Student: The target is a cupin domain-containing protein from Actinomycetota, possibly just one domain of it, and the binder is a 93-residue minibinder.

Target sequence: MRDNGPNPNAFDIEDATIANSNYRTTVWTGKYLQVTLMSIPPGQSIGLEVHPETDQFLRVDAGEGRCVMGPAEDQLNFSQEVSDGWAIQVPAGIWHDVLNTGDEPLKLYAVYAPVHHAQGIVHPTFEDSERDEEAGTDVPPAWTVQPH

Starting binder: GKKKSSKKSEKREKDLKMMRSAAERLKRLYAENRDFFAKNPEARKKVEAYLESVGKDLEAVKGFSDEELDLAAAIYFIAFTKIEREVYKDERR

Folding the sequences together gives this model.
């Protein structure tokens, strides 16, 4: 699947999410929101992080996980086991992580509002994502709406 | 005191297993990546400190509420995963 945003699009997101084998596959980038698919290997996680100005919605479609959140990196005060069918809402400014606590890949999709990643970017592994972040090449398109 | 309901007991055991598993993975990572830790003394000190404290930590969390244990297990997982990723990052450079 290729990111054809912001053109009209529809797809079976559950099937695409389960079939995705990349750490991140960006599948649709609009003016206001972005959809990505994620596959997190067993014993790994998204990585503890915060998005100061972006809300994030995630939906788990396969595997067993745990989401954690808090107002600071050292003040995690929310923990919930998640699995197939669970939704996670991460408010802007909240530190969070999603851990793969099972023996199989954790399959989920994410919606960022506003757009957070480069259009159509693919990260086969977490290390690929970290490399692009450090290089400054994983940035939203200029035509997206961002907070001032 | 007496054992709690089987679901509560299973949840606590899952959390304790999560902590033990993270510690075991870190022991293996340390033993298998001697060159990395020789070159990275800050990472080595972190691993050695965590491995030295794991027995005390597993004892201390026995007194935690279910919610406190859930958070501690997740924090333990996150801490060890960060070190694992430092090693994997070095291997890919």

Where on the target is the site?

Tutor: It spans strands bearing R66, S79 and L99, a loop from G43 to L48, and a helix from F126 to E134. The binder faces it with helices 1 and 4. All structures and binding effects here are computed estimates that experiments would have to confirm.

Student: What does the binder variant D15Q/F77W/K89N do to binding?

Tutor: It is predicted to weaken binding greatly. Originally, binder D15 forms a salt bridge with target R66, K89 pairs with target E130 and E134, and F77 rests against target G43, Q44, L99 and N100. The variant has no reliable pose. Lost charges or the bulkier tryptophan could be responsible.

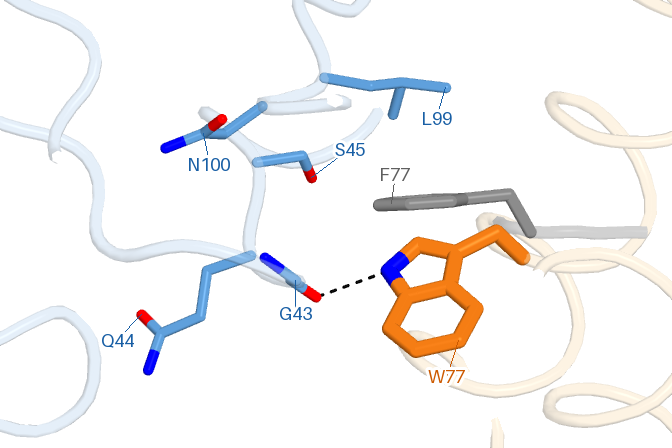
F77W near target G43, Q44, L99 and N100, with the old side chain gray, the new one orange and target residues blue. In every panel, a dashed line is a polar contact in that particular model; the text counts only contacts that most of the models share.

Student: Weaker or stronger with T81V?

Tutor: Stronger, by prediction, so it becomes the parent sequence. On helix 4, threonine grazes target G43 and S45; valine also brushes Q44, while binder K89 loses its bridge to target E130. A methyl replacing a hydroxyl may suit this partly covered spot, though such light contacts explain little.

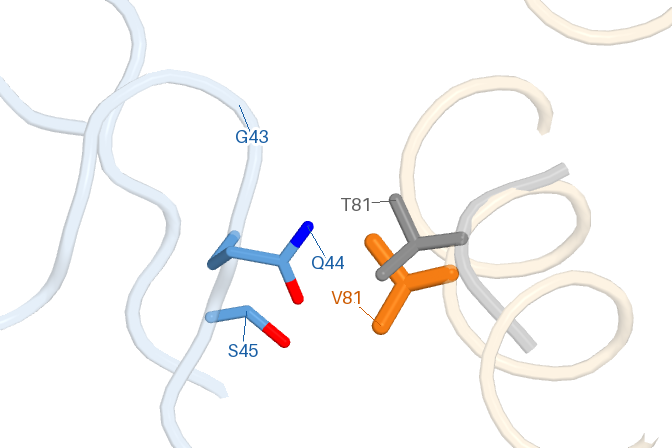
T81V beside target G43, Q44 and S45.

Student: Summarise the consequence of F77S.

Tutor: Sharply reduced binding is expected. The phenylalanine on helix 4 lies between the target's G43 loop and L99, and with serine no dependable pose emerges. A small polar side chain probably cannot replace the ring's broad nonpolar surface.

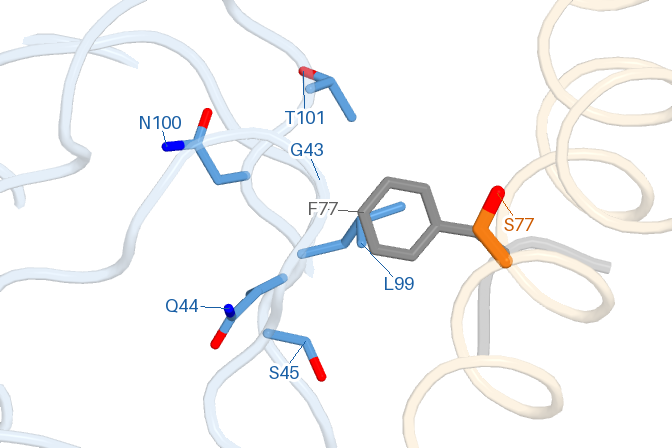
F77S near target G43, Q44, L99 and N100.

Student: Does F36Y/D66A bind more tightly than the parent sequence?

Tutor: Yes, in the predictions, and both mutations are kept. Neither position, on binder helices 2 and 4, touches the target steadily before or after. Elsewhere, binder K11 gains contact with target E81, I78 with target D97, and R92 forms a salt bridge with target E130. The effect seems indirect and cannot be assigned to either mutation.

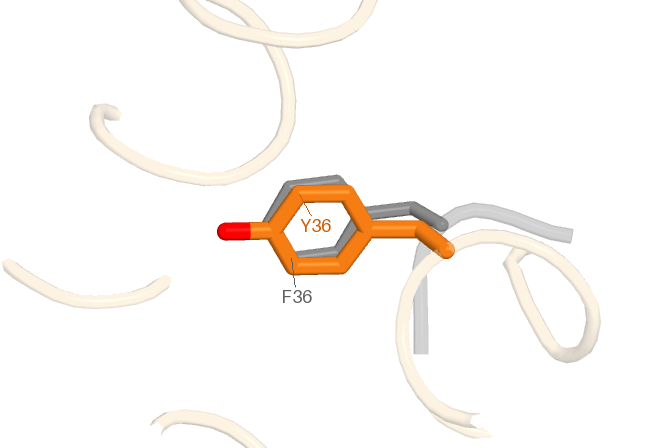
F36Y, with no target residue close enough to draw.

Student: Is L16V a gain or a loss?

Tutor: Seemingly neither: modelled binding is about the same, so the parent sequence stays. Both side chains on helix 1 lack lasting target contact. Binder D15 no longer sits near the like-charged target E81, with no evident benefit.

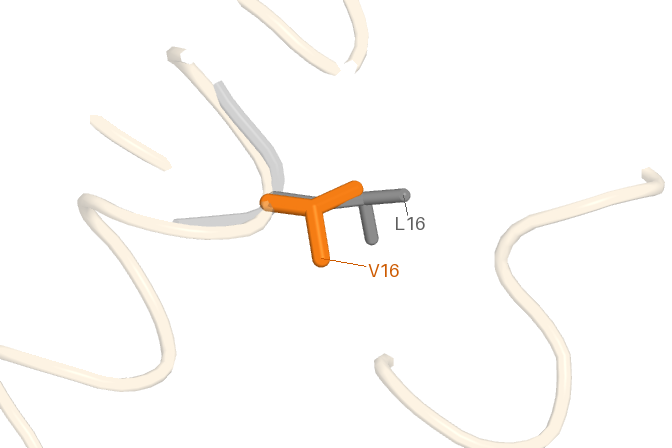
L16V, with no target residue near enough to show.

Student: What does V61S do?

Tutor: Nothing notable; predicted binding holds steady, and the mutation is not adopted. Neither valine nor serine at this helix 3 position engages the target, which may be why the added polarity matters little.

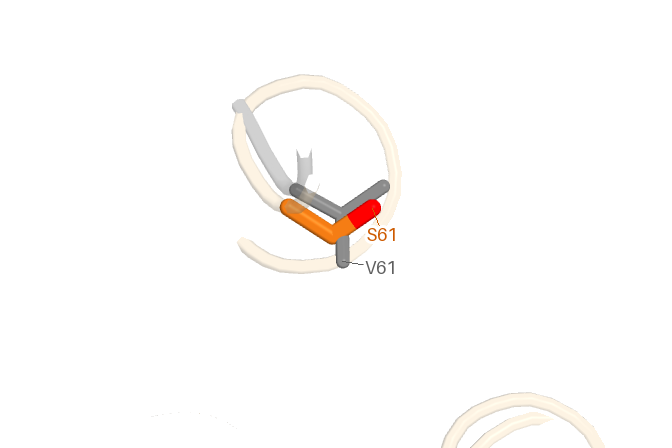
V61S, with no target residue within drawing range.

Student: Weaker or stronger with E86K?

Tutor: Neither, as computed, so the parent sequence stands. This helix 4 position makes no consistent target contact with either charge. Binder R92 gains a salt bridge to target E134, while L71 loses its packing against target N77 and S79, changes that may offset each other.

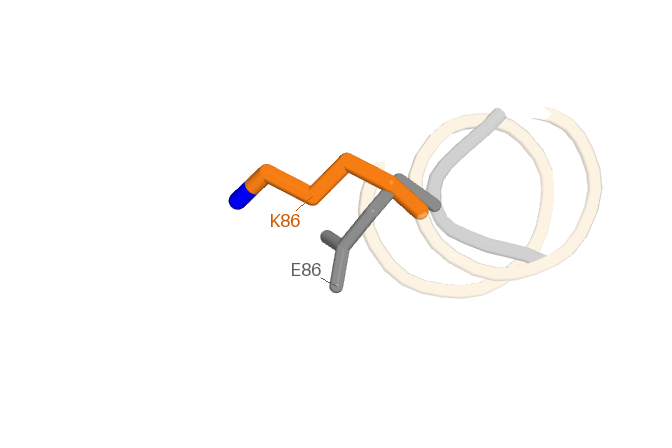
E86K, with no target residue close enough to appear.

Student: Summarise the effect of V61S/Y88K/E91K.

Tutor: Enhanced binding is predicted, and all three enter the parent sequence. None of the old residues contacts the target steadily. Afterwards only K88 just reaches target E127, and binder R92 stops packing against that residue. V61S alone is neutral, which points toward the lysines. Their positive charge near the end of helix 4 may complement the target's acidic helix, but their shares cannot be separated.

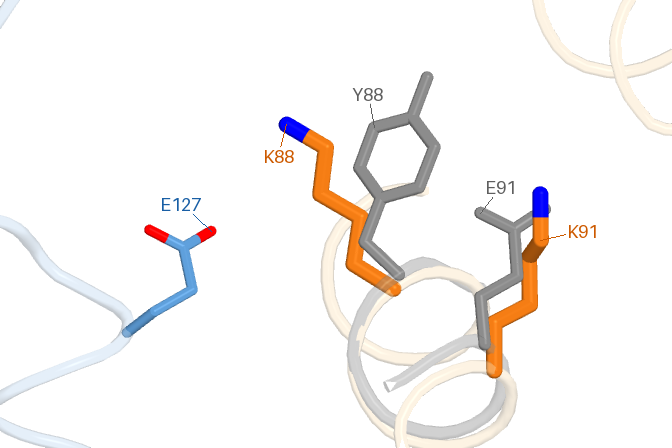
Y88K and E91K, shown with target E127.

Student: Does I75K/R85Y bind more tightly than the parent sequence?

Tutor: No, far less tightly in the model. On helix 4, R85 donates hydrogen bonds to the backbone of target S45 and I46 and leans on F126. Tyrosine packs against target F126, E127 and E130 and hydrogen-bonds to E134, but gives up the loop. K75 loses isoleucine's faint touch on target L76, and binder D70 loses its bond to target S79. The backbone bonds may outweigh the new contacts, though either mutation could contribute.

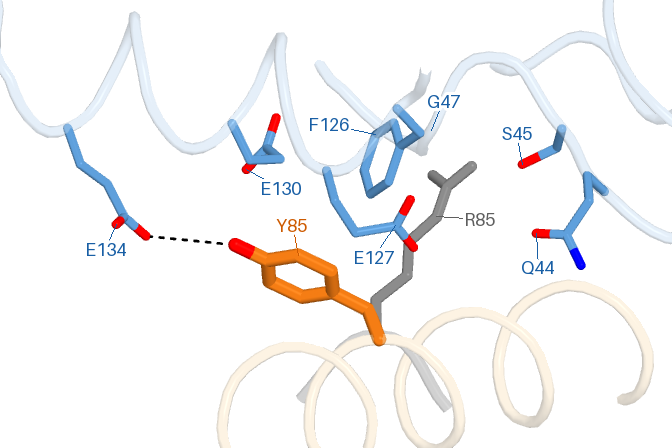
R85Y among target S45, F126, E127, E130 and E134.

Student: Is F77M/K89R a gain or a loss?

Tutor: A predicted loss. Methionine retains only target L99, giving up the phenylalanine's contacts with G43, Q44 and N100. Arginine at binder position 89 still packs against target E130, and its salt bridge moves there from E134. The missing ring is the likelier cause, although the mutations come together.

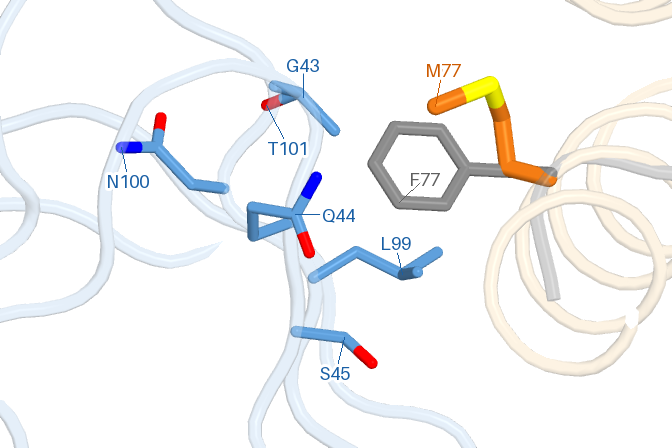
F77M near target G43, Q44, L99 and N100.

Student: What does D70N do?

Tutor: It weakens computed binding. On helix 4, D70 has a backbone hydrogen bond, packing and a salt bridge with target R66, plus a hydrogen bond to S79. Asparagine keeps the hydrogen bonds but loses the packing and the bridge. Since the shapes are similar, the negative charge appears to matter.

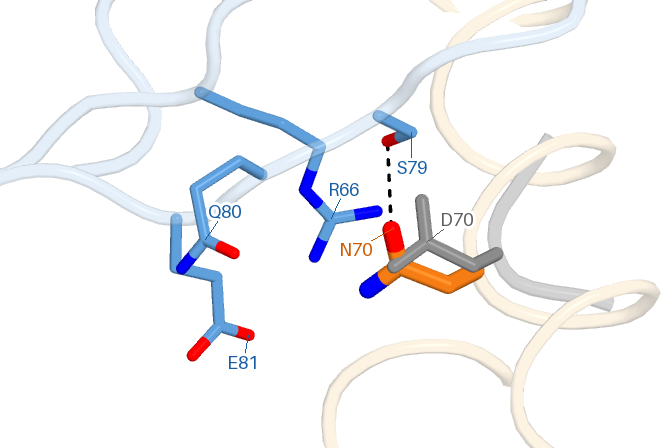
D70N beside target R66, S79 and E81.

Student: Weaker or stronger with D70E/V81Q?

Tutor: Weaker, according to the prediction. Glutamate keeps the charge and still touches target R66, yet loses the salt bridge and the S79 hydrogen bond, and sits near the like-charged target E81. Binder Q81 turns valine's light touch into packing on target Q44 and S45, with hydrogen bonds to S45, while binder E84 loses its bond to Q44. Glutamate may be too long to place its charge well, but glutamine could share the blame.

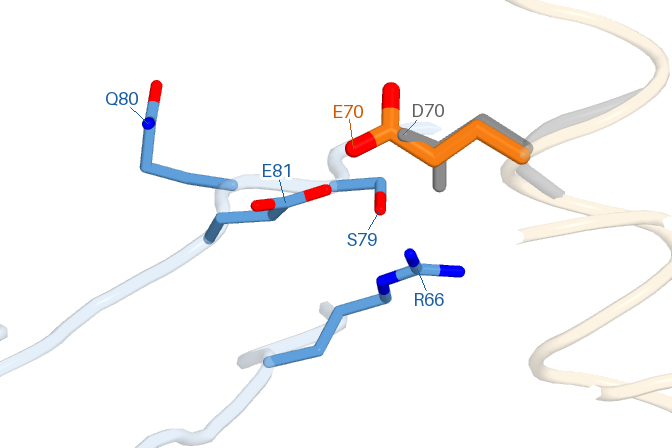
D70E beside target R66, S79 and E81.

Student: Summarise the consequence of K82T/R92F.

Tutor: Reduced binding is expected. Both mutations remove positive charge from helix 4. K82 pairs with target E73, whereas threonine makes no lasting contact. R92 pairs with target E130 and E134, despite nearby R131, whereas phenylalanine only packs against E127. Binder K88 and K89 gain bridges to target E127 and E130, apparently too little to compensate.

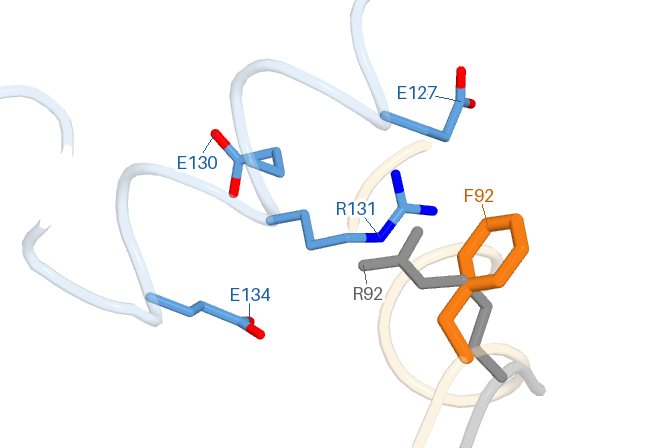
R92F near target E127, E130, R131 and E134.

Student: Does D70W/A73K/I78L bind more tightly than the parent sequence?

Tutor: No, it is predicted to bind much less tightly, and no trustworthy pose is found. In the parent's helix 4, D70 pairs with target R66, A73 skims that arginine, and I78 packs against target L48, D97 and L99. Replacing the acid with a bulky ring and putting lysine near R66 could both hurt, while leucine's effect is unknown.

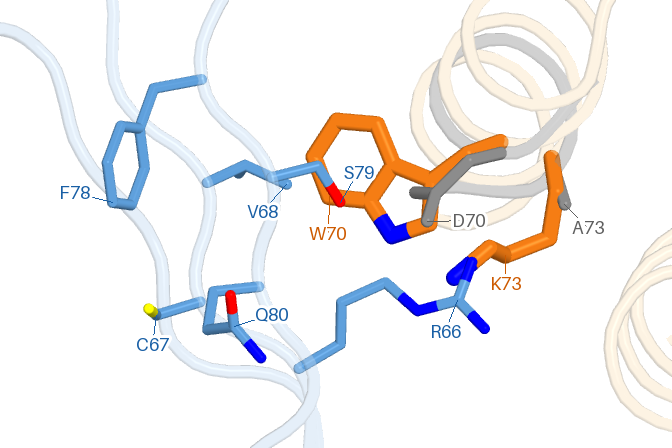
D70W and A73K, laid onto the earlier design's pose, near target R66, V68 and S79.

Student: Is R85Q a gain or a loss?

Tutor: A large loss in predicted binding. Glutamine still touches target F126 but lacks arginine's hydrogen bonds to the S45 and I46 backbone. Binder E84 also loses its bond to target Q44, and K89 its packing on target E130, though K88 gains a bridge to target E127. As tyrosine also drops the backbone bonds, arginine's long reach and charged hydrogen-bonding tip seem important.

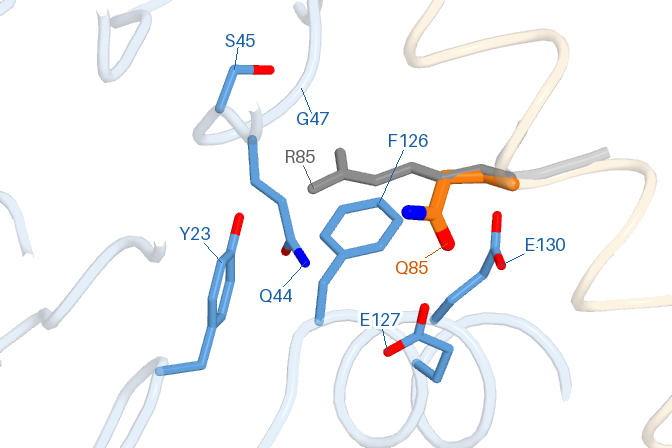
R85Q near target S45, G47 and F126.

Student: What does F77P/K89R do?

Tutor: It greatly weakens modelled binding. Proline keeps only target L99 of the ring's partners, and binder I78 loses contact with L99. R89 again shifts the salt bridge from target E134 to E130. The drop exceeds that of F77M/K89R, suggesting an extra cost from proline, which is smaller and tends to disrupt helices.

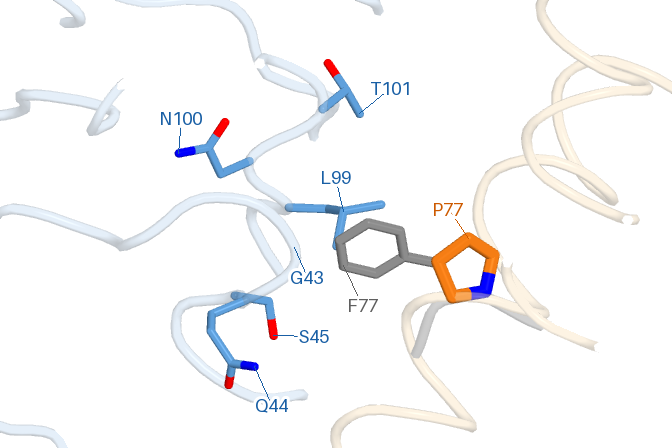
F77P near target G43, Q44, L99 and N100.

Student: Which design is best overall?

Tutor: The one carrying F36Y/V61S/D66A/T81V/Y88K/E91K. It is predicted to bind far better than the starting binder, with a confidently modelled interface.

Final sequence: GKKKSSKKSEKREKDLKMMRSAAERLKRLYAENRDYFAKNPEARKKVEAYLESVGKDLEASKGFSAEELDLAAAIYFIAFVKIEREVKKDKRR

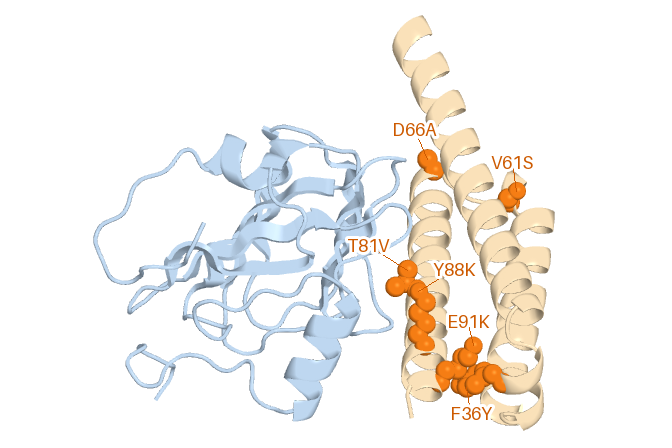
The whole final complex, with the target pale blue, the binder pale orange and side chains that differ from the start as orange spheres.

Student: What does this target want from a binder?

Tutor: The predictions favor an interface carried by helix 4: phenylalanine at 77 between the target's G43 loop and L99, arginine at 85 reaching the backbone of target S45 and I46, and a short acidic aspartate at 70 facing target R66. Valine is preferred to threonine at binder position 81.

They also favor positive charge toward the target's acidic residues, with binder K82 facing E73, and K89 and R92 facing E130 and E134, perhaps helped by lysines at 88 and 91. That evidence comes from combined mutations. Binder I78 and the helix 1 residues K11, K14, D15, M18 and R25 add contacts but are never changed individually.

The predictions argue against removing the ring at 77, putting proline there, replacing R85 or neutralising D70. Nor do new contacts guarantee a predicted gain: the improvements come from peripheral changes that leave these anchors intact.